The target is a cold-shock protein from Bradyrhizobium: MATGIVKWFNATKGFGFIQPDDGGQDVFVHISAVERASLSGLAEGQKVSYEVQVDQKRGKSSAENLRV

The starting antibody Fv, numbered sequentially along each chain: VH: EVQLVESGGGLVQPGGSLRLSCVASGFTFNDNAMNWVRQAPGKGLEWLSYITPLGLITYYADSVKGRFTISRDNAKNSMYLQMNSLRAEDTAVYYCVRYYYEYDSSGYLTELASWGQGTLVTVSS VL: DIVMTQSPLSLPVTPGEPASISCRSSQSLLLSGYNFLDWYLQKPGQSPQLLIYLASNRASGVPDRFSGSGSGTDFTLKISRVEAEDVGVYYCMQWYNGQTFGQGTRLEIK

Computed backbone of the complex, before any changes:
Amino acid sequence: MATGIVKWFNATKGFGFIQPDDGGQDVFVHISAVERASLSGLAEGQKVSYEVQVDQKRGKSSAENLRV
Amino acid sequence: EVQLVESGGGLVQPGGSLRLSCVASGFTFNDNAMNWVRQAPGKGLEWLSYITPLGLITYYADSVKGRFTISRDNAKNSMYLQMNSLRAEDTAVYYCVRYYYEYDSSGYLTELASWGQGTLVTVSS
Amino acid sequence: DIVMTQSPLSLPVTPGEPASISCRSSQSLLLSGYNFLDWYLQKPGQSPQLLIYLASNRASGVPDRFSGSGSGTDFTLKISRVEAEDVGVYYCMQWYNGQTFGQGTRLEIK
Repeated sequence: MATGIVKWFNATKGFGFIQPDDGGQDVFVHISAVERASLSGLAEGQKVSYEVQVDQKRGKSSAENLRV
Repeated sequence: EVQLVESGGGLVQPGGSLRLSCVASGFTFNDNAMNWVRQAPGKGLEWLSYITPLGLITYYADSVKGRFTISRDNAKNSMYLQMNSLRAEDTAVYYCVRYYYEYDSSGYLTELASWGQGTLVTVSS
Repeated sequence: DIVMTQSPLSLPVTPGEPASISCRSSQSLLLSGYNFLDWYLQKPGQSPQLLIYLASNRASGVPDRFSGSGSGTDFTLKISRVEAEDVGVYYCMQWYNGQTFGQGTRLEIK
């Protein structure tokens, strides 16, 4: 379980980024993960806990299991 | 392959109603937000409405708010636009649109956009 | 509301020559290092297709003769050598707040 701060989230395009507390690469978050967590959106500067899901075969990553 | 197929366009009188459908295939529909965009003949593009993957939240452009209702039926891989109190300025081709984003481990964001072929709505007496 | 202004509105080009299209927004589209500006091409009789996203990234399958640049309020789409298949209407679109398209630039072969 990682933690970070929402950098920005655009609901109409359906994605955004989380800045990890530990530093490093921004973490992509999709609106489907936000809605699955029963959240109506994410706000710039909001603290969030998440799990990074990596698809090694396709080289993709995203935040899942969001908690605020 | 991703496909979006709009239907339900046609001729309608001012003040009338019409319901558009968009049937999706080639992706996990209930993981994707969906949009309607229209284009009046010879004119530019206008975004109209957005619905979240599970349909819990909807957004509308001011030009259609209160007259148009977006909805979805995830069991049928379908999105709808109910259009009421139609006006001549609503005459347009209506597109179903999906935006798709991936972020790779090297920090590169990829965007794809999928548009249907459109369905023509004509509002005329 | 964010207003998107394109120029020129009509762009006749000789094949093989460069082309440049300007897009200006009424307010900055820059947030945290990202410019929320995409470019679309609508070829005659077709639906719009994505060319450039986030100001400067080419979409999949887009030839490298297309490039996007700019930041904040001023953005440019360039075509280094126009080909006949490039004919159509080019739109910029902001998505900083809602979605707003520019009025379009019609590119024609003269």

All structures and binding effects described here are inferred by computation, not observed.

## Variant 1: heavy 57 and 101

Here heavy I57N and Y101F raise predicted binding. In CDR-H3, heavy F101 gives up the tyrosine's hydrogen bond to target K13 but still lies against target K13, F15 and F28, so the hydroxyl appears dispensable on this largely aromatic surface. In CDR-H2, heavy N57 only grazes target S40, where isoleucine packed. These contacts do not explain the gain. Both edits enter the working design.

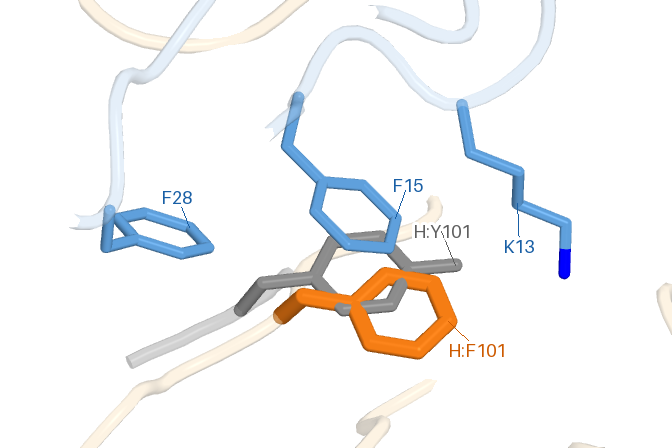
Heavy Y101F beside target K13, F15 and F28, with the old side chain gray, the new one orange and target residues blue. Throughout, dashed lines are the polar contacts of just the one model drawn; the text follows the consensus of the predictions, so the two can differ.

## Variant 2: heavy 105 and light 32

The heavy S105I, light S32D variant is a stronger predicted binder than the working design. Heavy I105 keeps the backbone hydrogen bond to target G59 and adds packing against target G59 and K60. In CDR-L1, where serine made little contact, light D32 forms a salt bridge with target K7 and a hydrogen bond to target W8, though it sits near the like-charged target D26. Either edit could account for the gain, and both are carried forward.

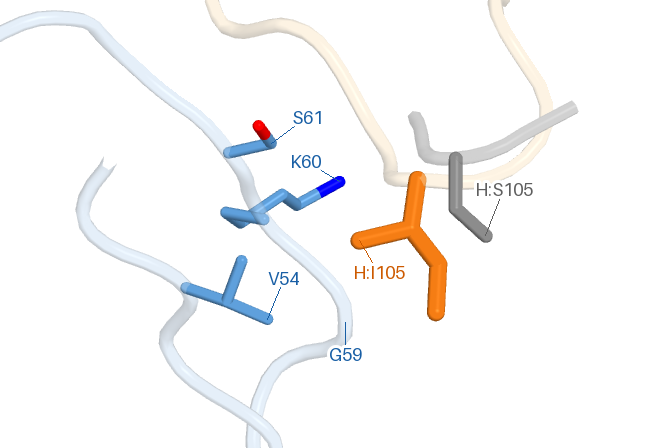
Heavy S105I with target V54, G59, K60 and S61.

## Variant 3: heavy 31 and 102

With heavy D31Q and E102Q, engagement with the target likely fades. Heavy D31, in CDR-H1, paired with target R36, and heavy E102 with target R58 and K60. Glutamine can donate and accept hydrogen bonds but has no charge, so all these salt bridges disappear, a plausible cause of the decline.

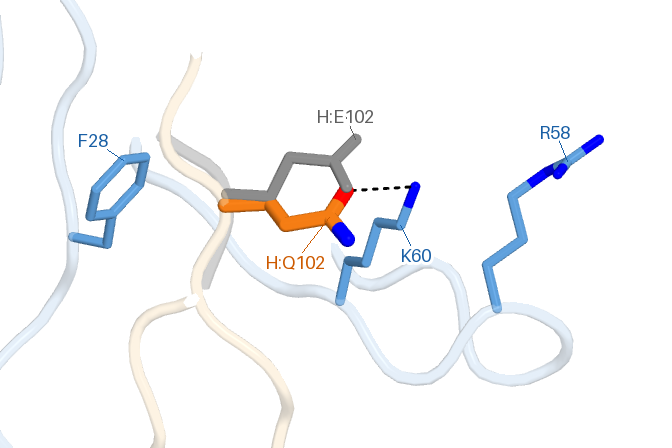
Heavy E102Q with target F28, R58 and K60.

## Variant 4: heavy 101 and 111

Benchmarked against the working design, the heavy F101T, E111D variant is predicted to bind about equally. Heavy T101 still meets target F15 and F28, while the shorter heavy D111 loses the salt bridge to target K13. Both positions let go of that lysine, suggesting that it need not be held so closely. Neither edit is kept.

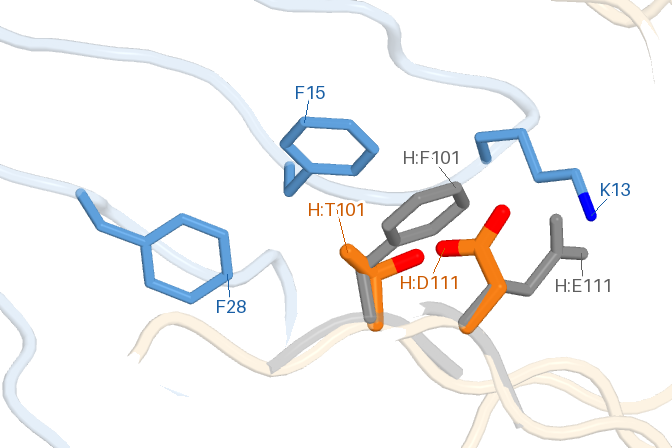
Heavy F101T and E111D with target K13, F15 and F28.

## Variant 5: heavy 56 and light 98

Here heavy L56S and light G98L lower predicted binding. Heavy S56 adds a hydrogen bond to target E35, and light L98, in CDR-L3, retains the backbone bond to target T12. Nearby, light Y96 loses its bond to target N10. The extra hydrogen bond may not repay the loss of leucine's nonpolar bulk, though the two edits cannot be separated.

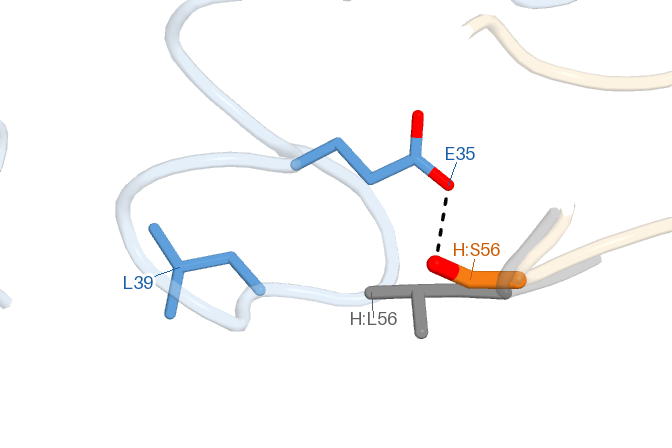
Heavy L56S with target E35 and L39.

## Variant 6: heavy 31 and light 99

The heavy D31S, light Q99D variant is expected to bind more weakly than the working design. Heavy S31 loses the salt bridge to target R36. Light D99 trades packing on target T12 for a bridge to target K13, but heavy E111 loses its own bridge there. This second setback without heavy D31 suggests that its charge matters.

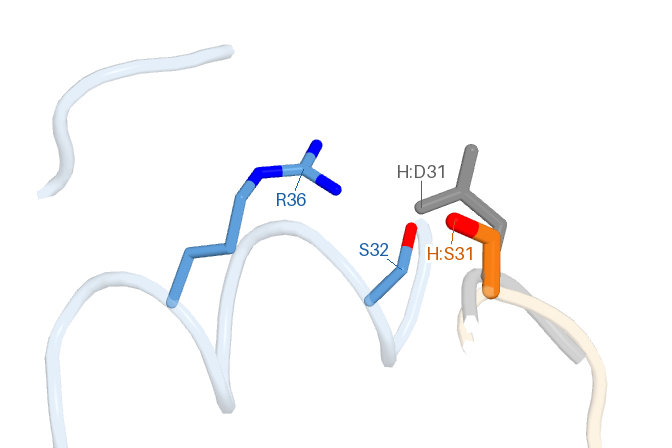
Heavy D31S with target S32 and R36.

## Variant 7: heavy 53 and light 98

With heavy P53N and light G98Y, engagement likely fades sharply. Heavy P53 rested against I31 and S32 in the target's helix; asparagine leaves I31 and contacts target E35. Light Y98 loses the backbone bond to target T12. Proline restricts a loop's shape and glycine permits unusual turns, so either replacement could disturb the fit.

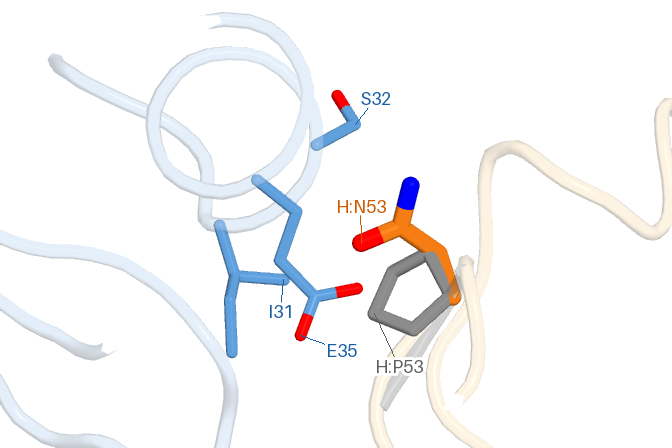
Heavy P53N with target I31, S32 and E35.

## Variant 8: heavy 52 and 105, light 98

Against the working design, the variant with heavy T52S, heavy I105T and light G98L comes out about level in predicted binding. Heavy S52 and T105 give up packing on target I31 and K60, respectively, but all three positions keep their hydrogen bonds, which may be what counts. The tolerance of light G98L here casts suspicion on heavy L56S in variant 5. The working design stays unchanged.

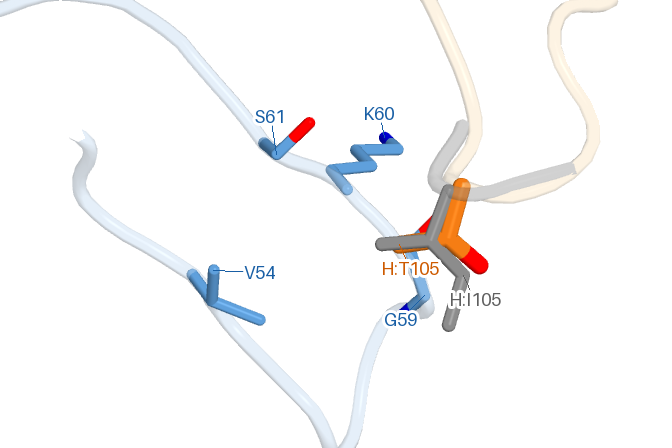
Heavy I105T with target V54, G59, K60 and S61.

## Variant 9: heavy 103, 105 and 109

Here heavy Y103H, I105P and L109I reduce predicted binding. Heavy H103 still covers target F17 and F28 but loses a hydrogen bond to target Q25. Heavy P105 has no amide hydrogen to donate, and the backbone bond to target G59 disappears. Heavy I109 loses target F28, as does heavy F101. Both the lost backbone bond and the thinner packing could contribute.

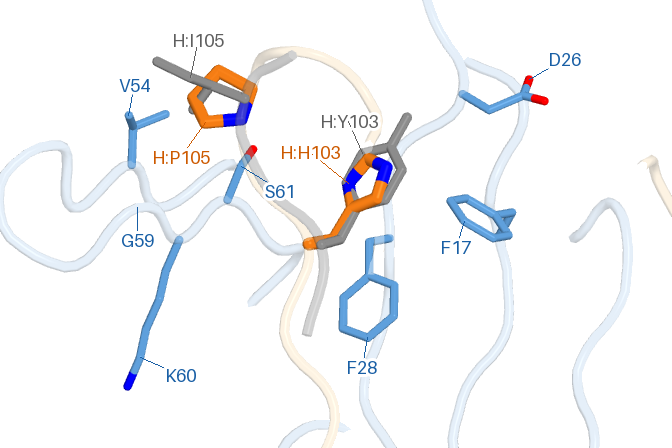
Heavy Y103H and I105P with target F17, D26, F28, V54, G59, K60 and S61.

## Variant 10: heavy 102 and light 32

The heavy E102K, light D32M variant is a far weaker predicted binder than the working design. Heavy K102 puts a positive charge where glutamate paired with target R58 and K60. Light M32 still touches target K7 but forms neither the salt bridge nor the hydrogen bond to target W8. Losing charge complementarity at two sites probably explains the drop.

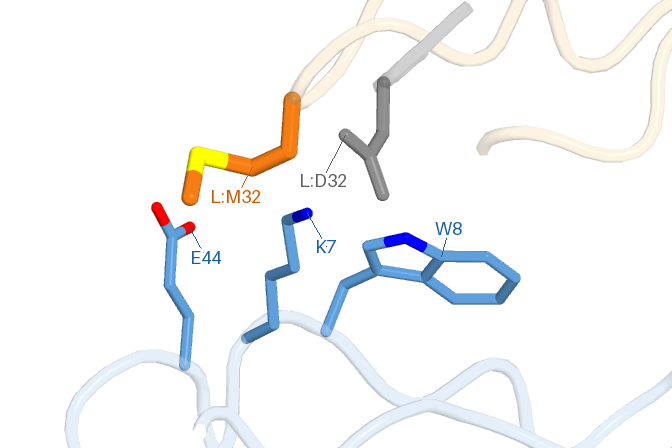
Light D32M with target K7, W8 and E44.

## Variant 11: heavy 103 and light 38

With heavy Y103L and light D38E, engagement likely remains steady. Heavy L103 preserves the packing on target F17 and F28 and the backbone bond to target S61, so an aromatic ring seems optional. Light E38 loses the salt bridge to target K13, again with no evident penalty. Neither edit is adopted.

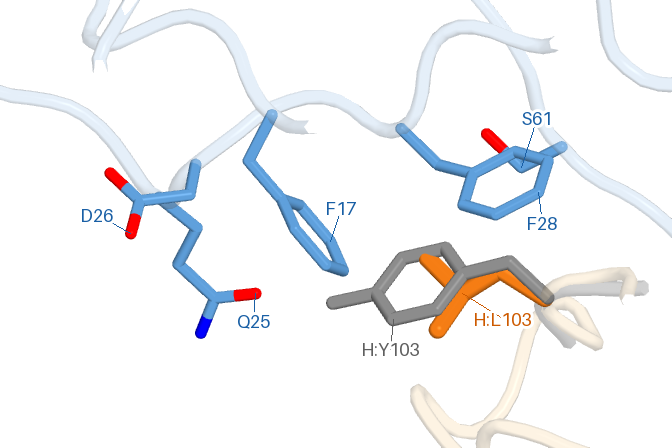
Heavy Y103L with target F17, Q25, D26, F28 and S61.

## Variant 12: heavy 102 and 103, light 32

Compared with the working design, the variant with heavy E102P, heavy Y103K and light D32Q falls far behind in predicted binding. The salt bridges to target K7, R58 and K60 vanish, and the antibody shifts on the target. Heavy K103 leaves target F17 and F28 and ends up near the like-charged target R36. With so much disrupted, no single edit can be blamed.

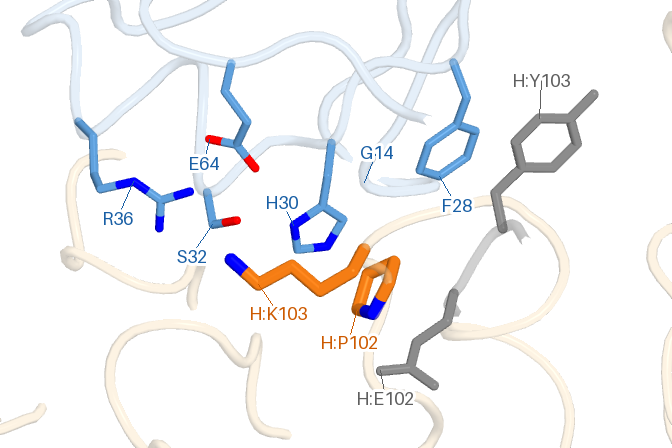
Heavy Y103K and E102P with target G14, F28, H30, S32, R36 and E64, the old binder overlaid on the new pose.

## Variant 13: heavy 50 and light 95

Here heavy Y50V and light W95S keep predicted binding steady. Heavy V50 loses the tyrosine's contacts with target A11 and T12. Light S95 sheds most of the tryptophan's packing but keeps the backbone bond to target N10. Light F36 gains contact with target K13 and F15, perhaps compensating. The edits are not retained.

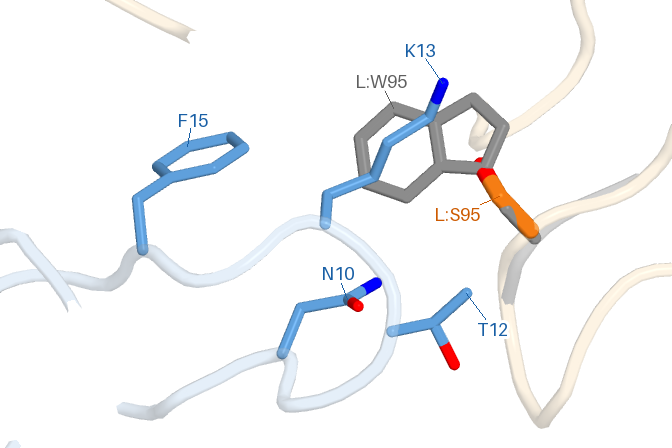
Light W95S with target N10, T12, K13 and F15.

## Variant 14: heavy 54, 100 and 101

The heavy L54F, Y100W, F101L variant is predicted to bind much like the working design. Heavy F54 keeps the backbone bond to target E35 and reaches target R36, while heavy W100 meets target H30 as tyrosine did. Heavy L101 touches only target F15. These positions seem to accept varied side chains, unless gains and losses cancel. None of the edits is kept.

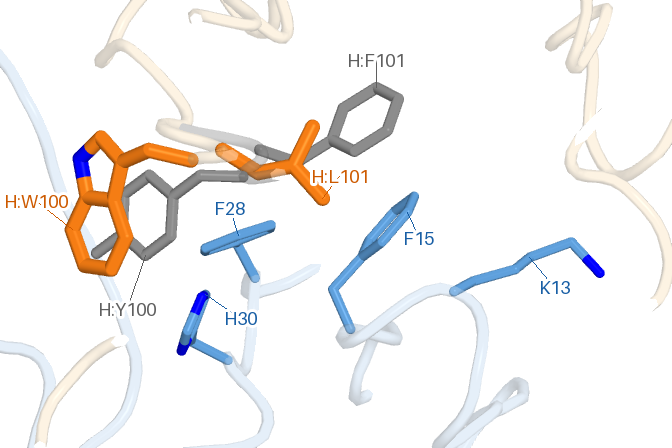
Heavy F101L and Y100W with target K13, F15, F28 and H30.

## Variant 15: light 32 and 97

With light D32N and N97D, engagement likely weakens greatly. Light N32 makes hydrogen bonds to target E44 and the backbone of target K7, but loses the salt bridge and the bond to target W8. Light D97 has no lasting contact, and the asparagine it replaces had little. Since asparagine nearly matches aspartate in shape, the missing charge at light 32 is the leading suspect, although the new acid may also hurt.

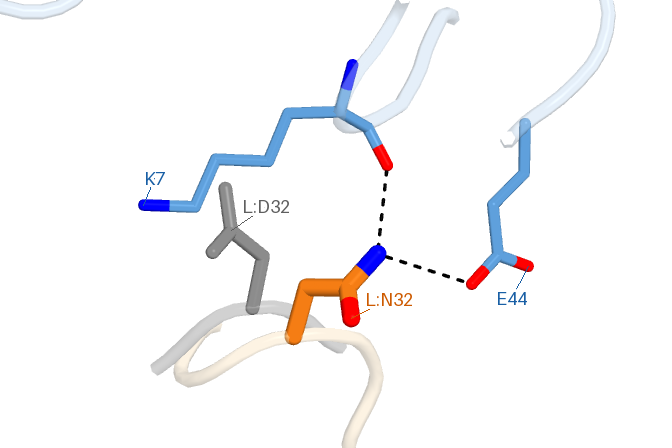
Light D32N with target K7 and E44, the old binder overlaid on the new pose.

## Variant 16: heavy 52 and 112, light 95

Benchmarked against the working design, the variant with heavy T52S, heavy L112T and light W95N comes out ahead in predicted binding. Heavy S52 keeps its hydrogen bond to target E35, and heavy 112 has no steady target contact before or after. Light N95 gives up the tryptophan's contacts and only brushes target K13. Elsewhere, heavy N57 gains a bond to target E35, heavy L56 meets target S40 and light F36 meets target K13. The loops may settle better, but the contacts leave the cause uncertain. All three edits are kept.

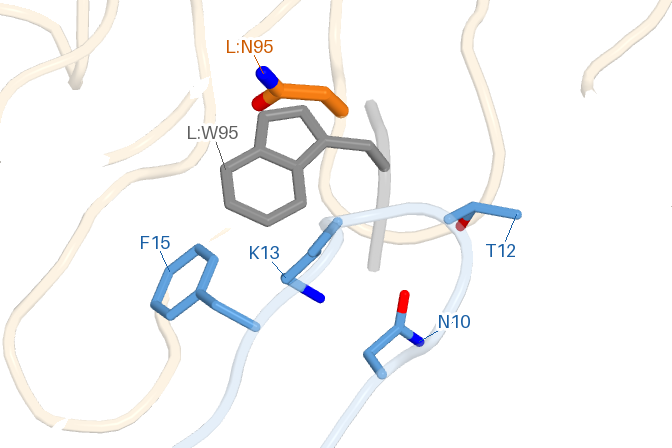
Light W95N with target N10, T12, K13 and F15.

## What this target wants

Variant 16 is the best design overall, with far stronger predicted binding than the start. It carries heavy T52S, I57N, Y101F, S105I and L112T, plus light S32D and W95N.

Its sequence: VH: EVQLVESGGGLVQPGGSLRLSCVASGFTFNDNAMNWVRQAPGKGLEWLSYISPLGLNTYYADSVKGRFTISRDNAKNSMYLQMNSLRAEDTAVYYCVRYYFEYDISGYLTETASWGQGTLVTVSS VL: DIVMTQSPLSLPVTPGEPASISCRSSQSLLLDGYNFLDWYLQKPGQSPQLLIYLASNRASGVPDRFSGSGSGTDFTLKISRVEAEDVGVYYCMQNYNGQTFGQGTRLEIK

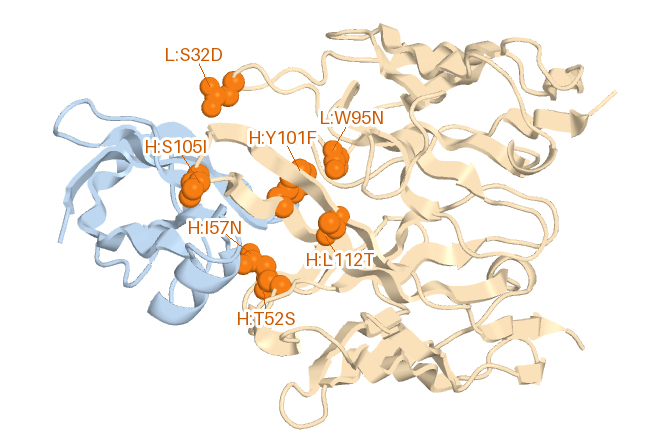
The final complex, with the target pale blue, the binder pale orange and side chains that differ from the start as orange spheres.

The predictions favor acids at light 32, heavy 102 and heavy 31, facing target K7, R58/K60 and R36, respectively. Every variant that removes one fares worse, especially at light 32, though always alongside other edits. Salt bridges to target K13 appear dispensable.

The target's aromatic surface of F15, F17 and F28 is covered by heavy F101, Y103 and L109 and light Y34 and F36. Nonpolar contact suits it, but leucine also serves at heavy 101 or 103, and threonine at heavy 101. Heavy 103 and 105 should keep their backbone bonds to target S61 and G59. At the target's helix, the predictions favor heavy P53 and L56, with a small hydroxyl side chain at heavy 52 for target E35. Light 95 needs no large ring.

The changes to avoid, on this computed evidence, are neutralizing or reversing the three acids, lysine at heavy 103, proline at heavy 105, and replacing heavy P53 together with placing tyrosine at light 98.